Side-chain replacements in a minibinder against Tripartite motif containing 2

Target sequence: SKKKGLSAEEKRTRMMEIFFETKDVFQLKDMEKIAPKEKGITAMSVKDVLQSLVDDGMVDCERIGTSNYYWAFPSKALHVRKRKVEVLESQLSEGNQKYANLQKNIEKAKIGRHETVKQIK

Starting sequence of the 65-residue binder: PSSEEEEEEQRKKVRRKLLRVHKEAKKNGNTANFPPDLRKVVKEAFDEDIERIQEELKKKKKKKQ

Folding the sequences together gives this model.
Amino acid sequence: SKKKGLSAEEKRTRMMEIFFETKDVFQLKDMEKIAPKEKGITAMSVKDVLQSLVDDGMVDCERIGTSNYYWAFPSKALHVRKRKVEVLESQLSEGNQKYANLQKNIEKAKIGRHETVKQIK
Amino acid sequence: PSSEEEEEEQRKKVRRKLLRVHKEAKKNGNTANFPPDLRKVVKEAFDEDIERIQEELKKKKKKKQ
């Protein structure tokens, strides 16, 4: 089986667990200490994983004074997940429609006719 | 309001509170890199977020019944 601590998605999931379990705000240095100890995410990976969560909108980051602070709320993570499901469902619907249109075009090509007989106007 | 507008408003409220706490700590000569009141702001906002989610789930249950 695959090593689950090495996948990017597992690291992201485990990092979100830190935010939800602690209800805390972190700086990068704090997360680099906590994530290896609590969730097995190597310290070298933390910056990239954290940034990917910020880019996806699951983690908030704000610069306050001279430092960046990171936090995450369940409602925002839930809305991001819901939107991703909606996008995937839309892509599936588009694919099904493209497949249906291709079958129509194949059917038209088999008859050797290209045009529909209806008069416009 | 839409859920995106609610999320943005929540983020702005949290950011505003964090800036206020940081500013007060600086005025008082506190140069700690992580003022403890920042943690309090985030913990309170987290708890409020959980309460909001729970209330919305209760509303959905009652409407379905």

The site on Tripartite motif containing 2 combined nonpolar residues, including Val25, Ile64, Tyr69, Trp71, Phe73 and Pro74, with charged ones, including Lys23, Asp24, Glu62 and Arg83. Two binder helices lay across it. All structures and outcomes were computed, and no affinity was measured. Each candidate was made from, and compared with, the best design so far, termed the baseline.

Following N33E + F46Y, the binder was predicted to bind more weakly. In the second helix, Asn33 had hydrogen-bonded to target Gln27 and the Tyr69 backbone, whereas glutamate found no lasting partner. Tyr46 gained hydrogen bonds to the backbone of target Asp24 and Ala72 but lost the contact phenylalanine had made with Phe20. Either replacement could have been responsible, and neither was kept.

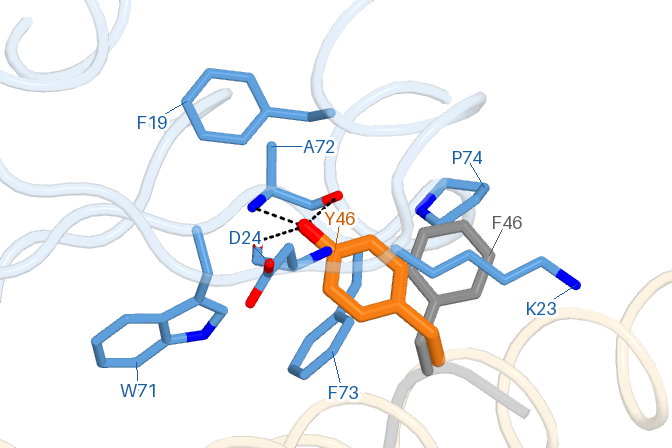
F46Y, with the old side chain gray, the new one orange and target residues blue, including Lys23, Asp24, Ala72 and Phe73. The close-ups each come from a single predicted structure, whose polar contacts are dashed; only those that persist from model to model count as bonds in the text.

Q10D was estimated to diminish binding and was discarded. Gln10, in the first helix, had only grazed target Phe73, and aspartate made no consistent contact. Binder Glu7 also lost its packing against target His79, as did binder Phe34 against Phe26 and Gln27. A short, charged side chain may have suited this aromatic neighborhood poorly.

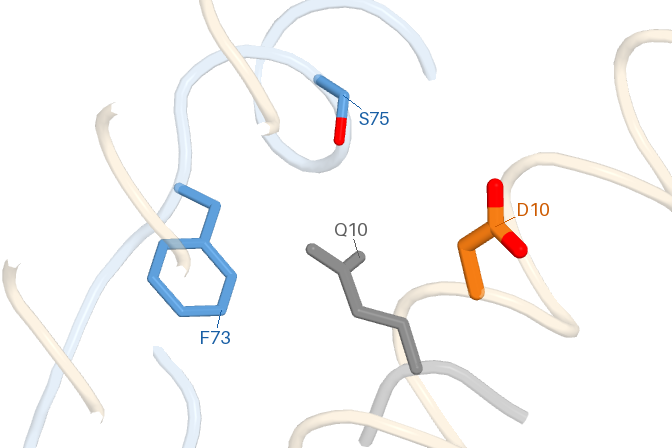
Q10D with target Phe73 and Ser75.

P35G rendered the modelled binder stickier toward the target and became the baseline. Neither proline nor glycine at this second-helix position touched the target consistently, and neighboring Phe34 actually lost contact with target Val25, Phe26 and Gln27. The contacts did not explain the gain, although a more flexible backbone might have let the helix settle differently.

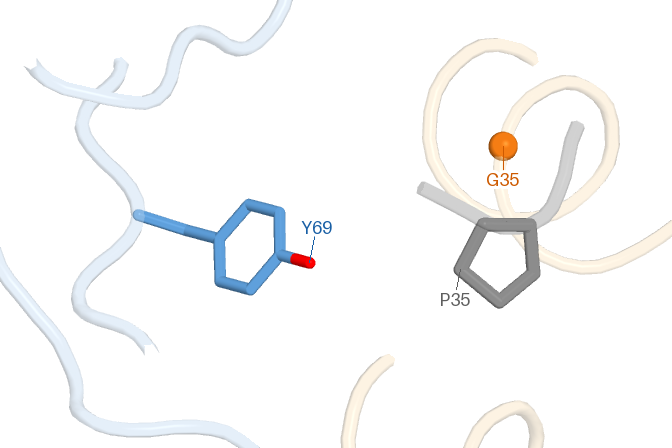
P35G with target Tyr69.

For E4Y + E7S, the predicted outcome was essentially no change in affinity, and the baseline stood. Near the binder's N terminus, Tyr4 still lay against target His79 but could not retain glutamate's salt bridge to Arg83. Ser7 gave up packing on target Ser75 and His79 and merely brushed Lys76. These contacts appeared dispensable.

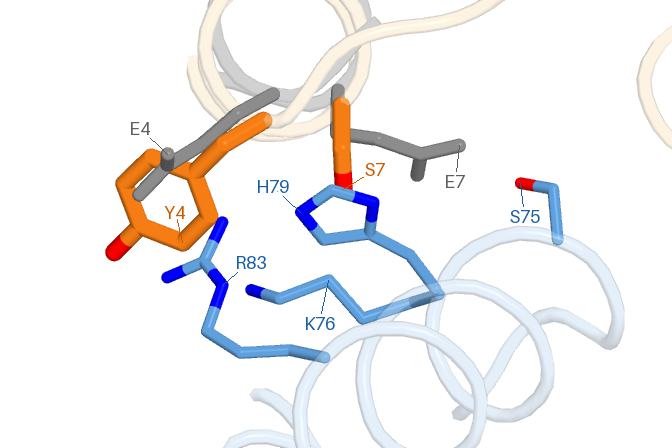
E4Y + E7S with target Ser75, Lys76, His79 and Arg83.

The computed call for V42Y was a large loss, and it was not retained. In the second helix, Val42 had rested on target Asp24, Val25 and Trp71. Tyrosine additionally reached Lys23, Ala72 and Phe73 and hydrogen-bonded to the Ala72 backbone, but binder Phe46 lost contact with Phe73. The bulky ring probably disturbed the surrounding packing, despite touching more of the target.

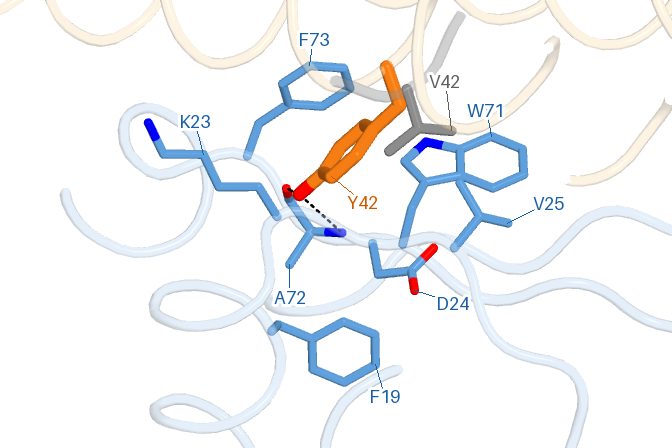
V42Y with target Asp24, Val25, Trp71, Ala72 and Phe73.

With R15K, the binder was expected to bind about as strongly as before, so the baseline was unchanged. Arg15, in the first helix, had packed against target Glu62 and formed a salt bridge with it. Lysine preserved the positive charge but scarcely reached Glu62, suggesting that this particular bridge was not essential.

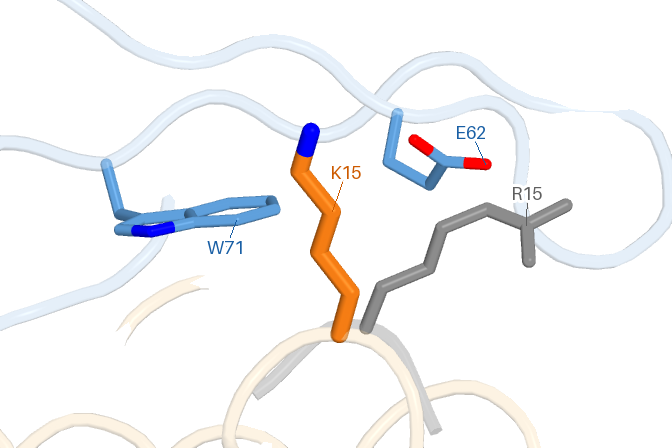
R15K with target Glu62 and Trp71.

Modelling indicated that F34L + F46E sharply diminished binding, and the pair was dropped. No reliable placement was obtained. In the baseline, binder Phe34 lay on target Ile64, while Phe46 sat among Phe20, Lys23, Phe73 and Pro74. Placing a carboxylate in that largely nonpolar setting was a plausible cause, but its effect could not be separated from that of the leucine.

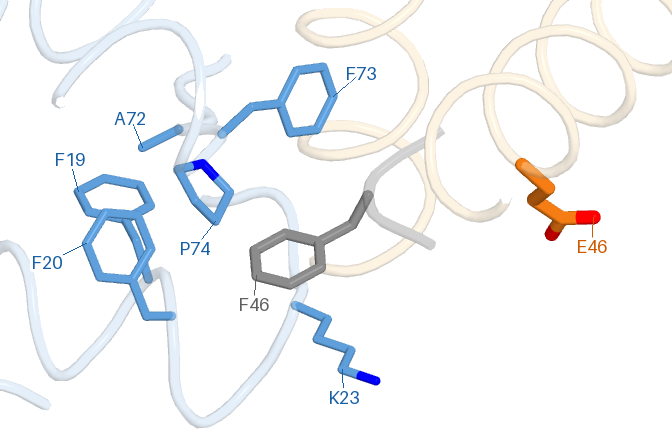
F46E laid onto the baseline pose, with target Phe20, Lys23, Phe73 and Pro74.

E4Q + L18Y made the binder far less sticky in the prediction and was set aside. Its position on the target was uncertain. Binder Glu4 had contacted target His79 and Arg83, and Leu18, in the first helix, had nestled against Ile64 and Trp71. Since the Glu4 salt bridge had already seemed expendable, crowding by the larger Tyr18 was the likelier explanation, though it was not tested alone.

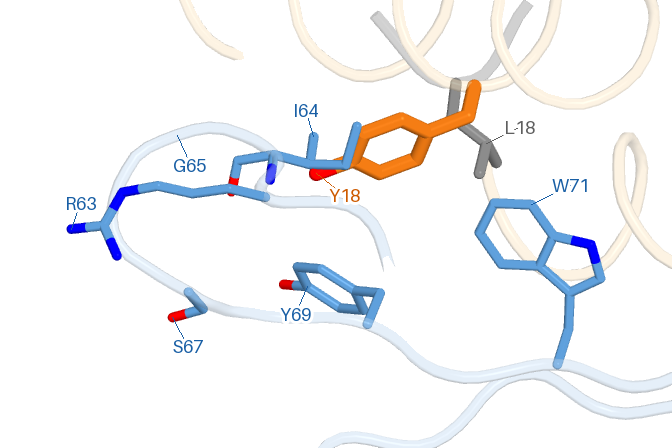
L18Y laid onto the baseline pose, with target Ile64, Tyr69 and Trp71.

K43R left predicted affinity about the same and was not carried forward. Lys43, in the second helix, had stood near the like-charged target Lys23. Arginine packed against Lys23 and hydrogen-bonded to the Thr22 backbone. It remained positively charged, which may have offset the new contacts.

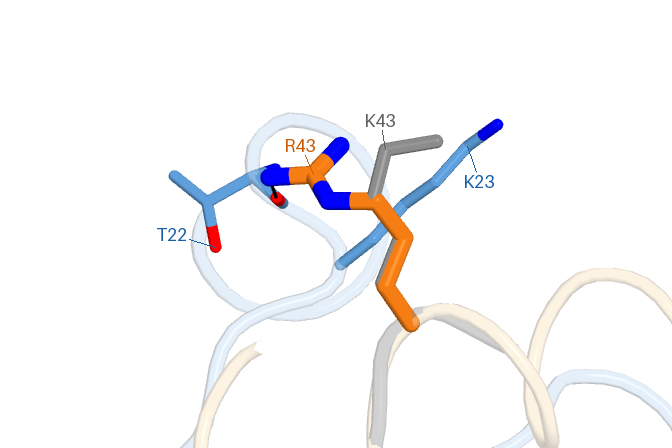
K43R with target Thr22 and Lys23.

The modelled verdict on E4I + Q10M was no appreciable change, and the baseline remained. Binder Ile4 touched target Arg83 without a salt bridge and no longer contacted His79. Met10 lay on target Phe73, as glutamine did in this baseline. Unlike aspartate, a long, uncharged side chain seemed able to preserve that contact.

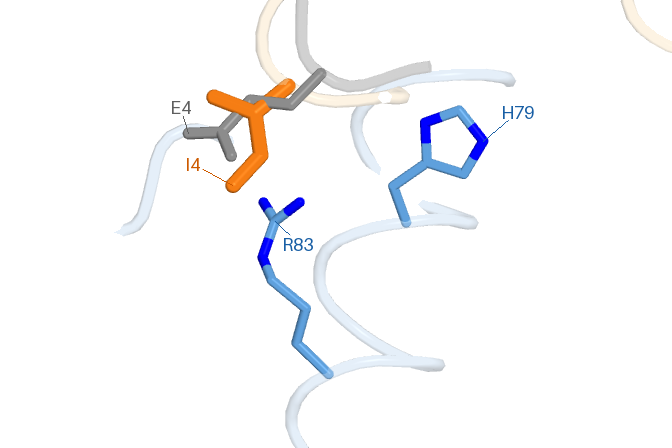
E4I with target His79 and Arg83.

After F34W + D47W, binding was predicted to be weaker, and neither replacement was adopted. Binder Trp34 contacted target Ile64, as phenylalanine had. In the same helix, Trp47 exchanged aspartate's salt bridge with target Lys23 for packing alone. Loss of the charge pair may have mattered, although added bulk at either position could also have contributed.

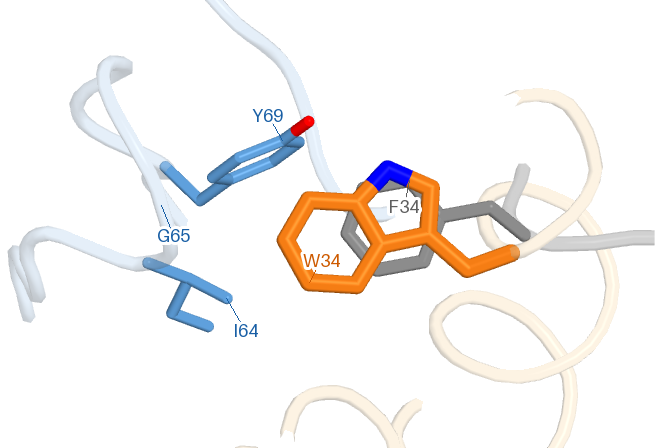
F34W with target Ile64, Gly65 and Tyr69.

R15Q + L18I was computed to reduce binding and was rejected. Binder Gln15 replaced the salt bridge to target Glu62 with a hydrogen bond, while Ile18 retained leucine's partners, Ile64 and Trp71. Binder His22 lost contact with target Gly65, and Phe34 and Leu38 gained contacts with Tyr69 and Val25, respectively. The lost charge or isoleucine's branching near the backbone may have shifted the fit.

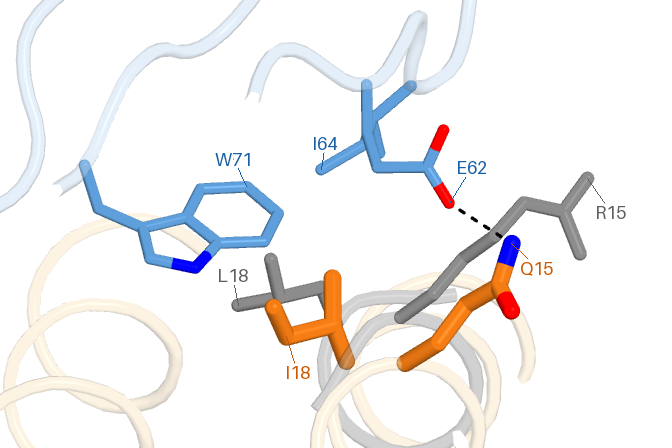
R15Q + L18I with target Glu62, Ile64 and Trp71.

V42I + D49N increased the binder's predicted stickiness, and this candidate became the baseline, with P35G retained. Binder Ile42 kept valine's contacts with target Asp24, Val25 and Trp71 and extended to Phe73. Asn49, like aspartate, packed on target Phe73 and Ser75 and hydrogen-bonded to the Ser75 side chain and backbone. Binder Ser3 also gained a hydrogen bond to target His79. Modest growth at position 42 may have filled space without tyrosine's crowding, and removing a charge beside Phe73 may have helped, but neither effect was isolated.

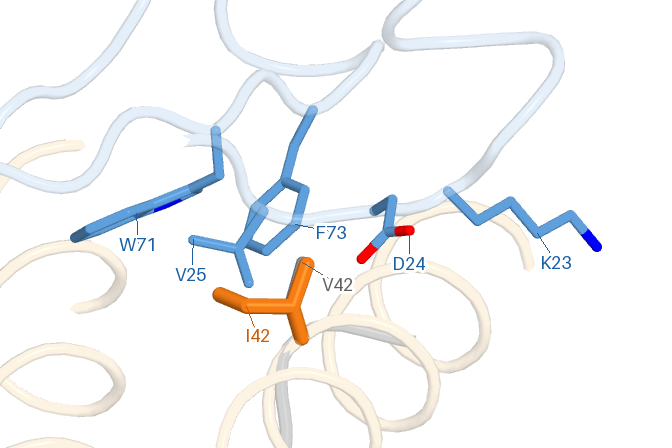
V42I with target Asp24, Val25, Trp71 and Phe73.

For E7L + L19H, the calculation returned no clear change in affinity, and the baseline was kept. Binder Leu7 preserved packing on target Ser75, Lys76 and His79 but lost the hydrogen bond to Ser75. His19, further along the first helix, kept leucine's contact with target Ile64 and added a hydrogen bond to Glu62. Binder Arg15 gained contact with target Trp71, while Ser3, Glu4 and Arg52 lost polar links to the target. Gains and losses may have cancelled.

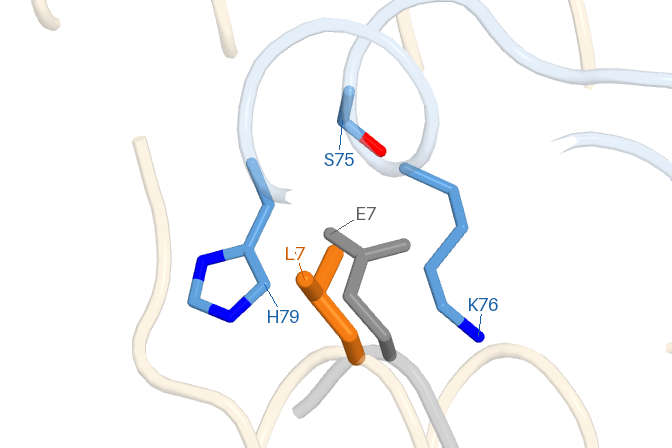
E7L with target Ser75, Lys76 and His79.

The prediction for D47Y was a large loss, and the candidate was discarded. No dependable bound arrangement emerged. Binder Asp47 had formed a salt bridge with target Lys23, which tyrosine could not reproduce. Together with the earlier tryptophan candidate, this suggested a preference for a small acidic residue over an aromatic one, without distinguishing charge from size.

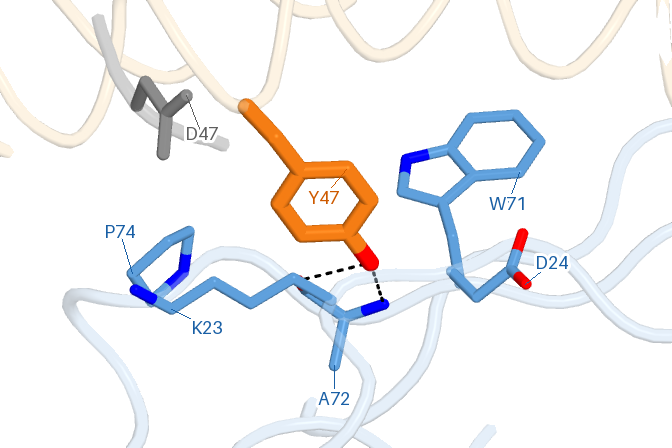
D47Y laid onto the baseline pose, with target Lys23, Asp24 and Pro74.

Following E4D + L19H, modelled binding was about as strong as before, and the baseline held. The shorter binder Asp4 hydrogen-bonded to target His79 instead of bridging to Arg83, and Glu7 lost contact with target Lys76. Binder His19 again bonded to target Glu62 while touching Ile64, with no evident net benefit.

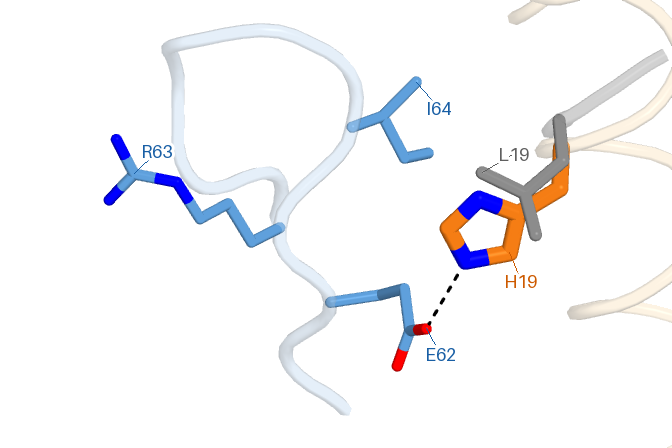
L19H with target Glu62, Arg63 and Ile64.

L19H + K61A was estimated to leave binding essentially unchanged and was not adopted. Position 61, late in the binder's second helix, made no sustained target contact as lysine or alanine. This gave the clearest view of His19, whose hydrogen bond to target Glu62, along with the contact between binder Arg15 and target Trp71, apparently offered no advantage over leucine.

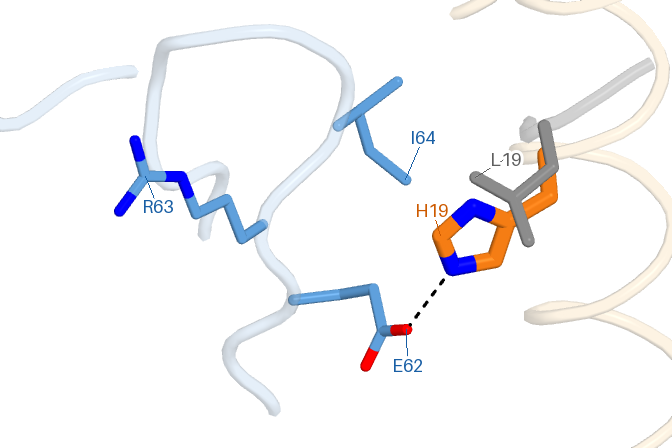
L19H beside target Glu62, Arg63 and Ile64.

L38F + F46Y left the binder much less sticky in the model and was rejected. The complex could not be modelled with confidence. Binder Leu38 had rested on target Tyr69, and Phe46 on Phe20, Lys23, Phe73 and Pro74. Enlarging both may have overfilled the interface, but neither could be blamed individually.

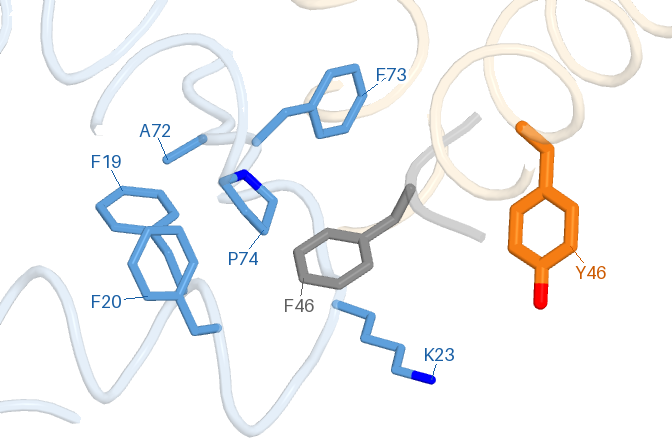
F46Y laid onto the baseline pose, with target Phe20, Lys23, Phe73 and Pro74.

The best design carried P35G + V42I + D49N. It had a confidently modelled interface and was predicted to bind far better than the starting design.

Final sequence: PSSEEEEEEQRKKVRRKLLRVHKEAKKNGNTANFGPDLRKVIKEAFDENIERIQEELKKKKKKKQ

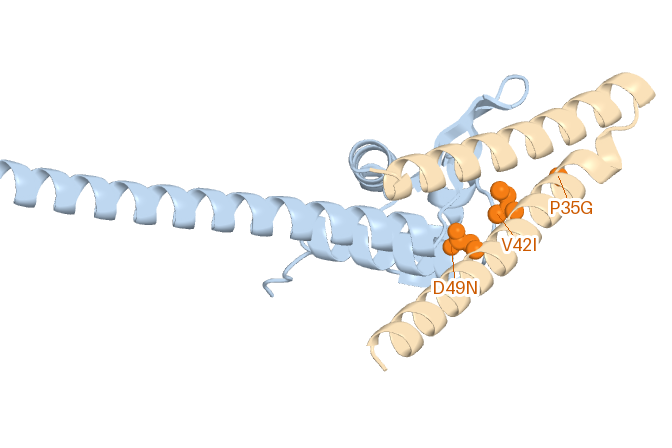
The final complex, with the target pale blue, the binder pale orange and side chains differing from the start shown as orange spheres.

Overall, the predictions favored closely sized nonpolar side chains over the target's Ile64, Tyr69, Trp71, Phe73 and Pro74. In the binder, these included Leu18, Phe34, Leu38, Ile42 and Phe46, supported by Val14, Ala45, Ile50 and Ile53, which were never varied. Every candidate altering position 18, 34, 38 or 46 fared worse, although always with a second replacement present. The favored polar features were a small acid at binder position 47 facing target Lys23 and hydrogen bonding from position 49 to Ser75, with asparagine there preferred in combination with Ile42. Glycine was favored over proline at position 35.

Binder positions 4, 7, 19, 43 and 61 tolerated change without predicted gain, as did position 15 with lysine and position 10 with methionine. The predictions argued against aspartate at position 10, tyrosine at 42 or 47 and, less conclusively, larger aromatics at 18, 34 or 38 and added polarity at 46. Extra contacts or hydrogen bonds alone did not reliably improve predicted binding.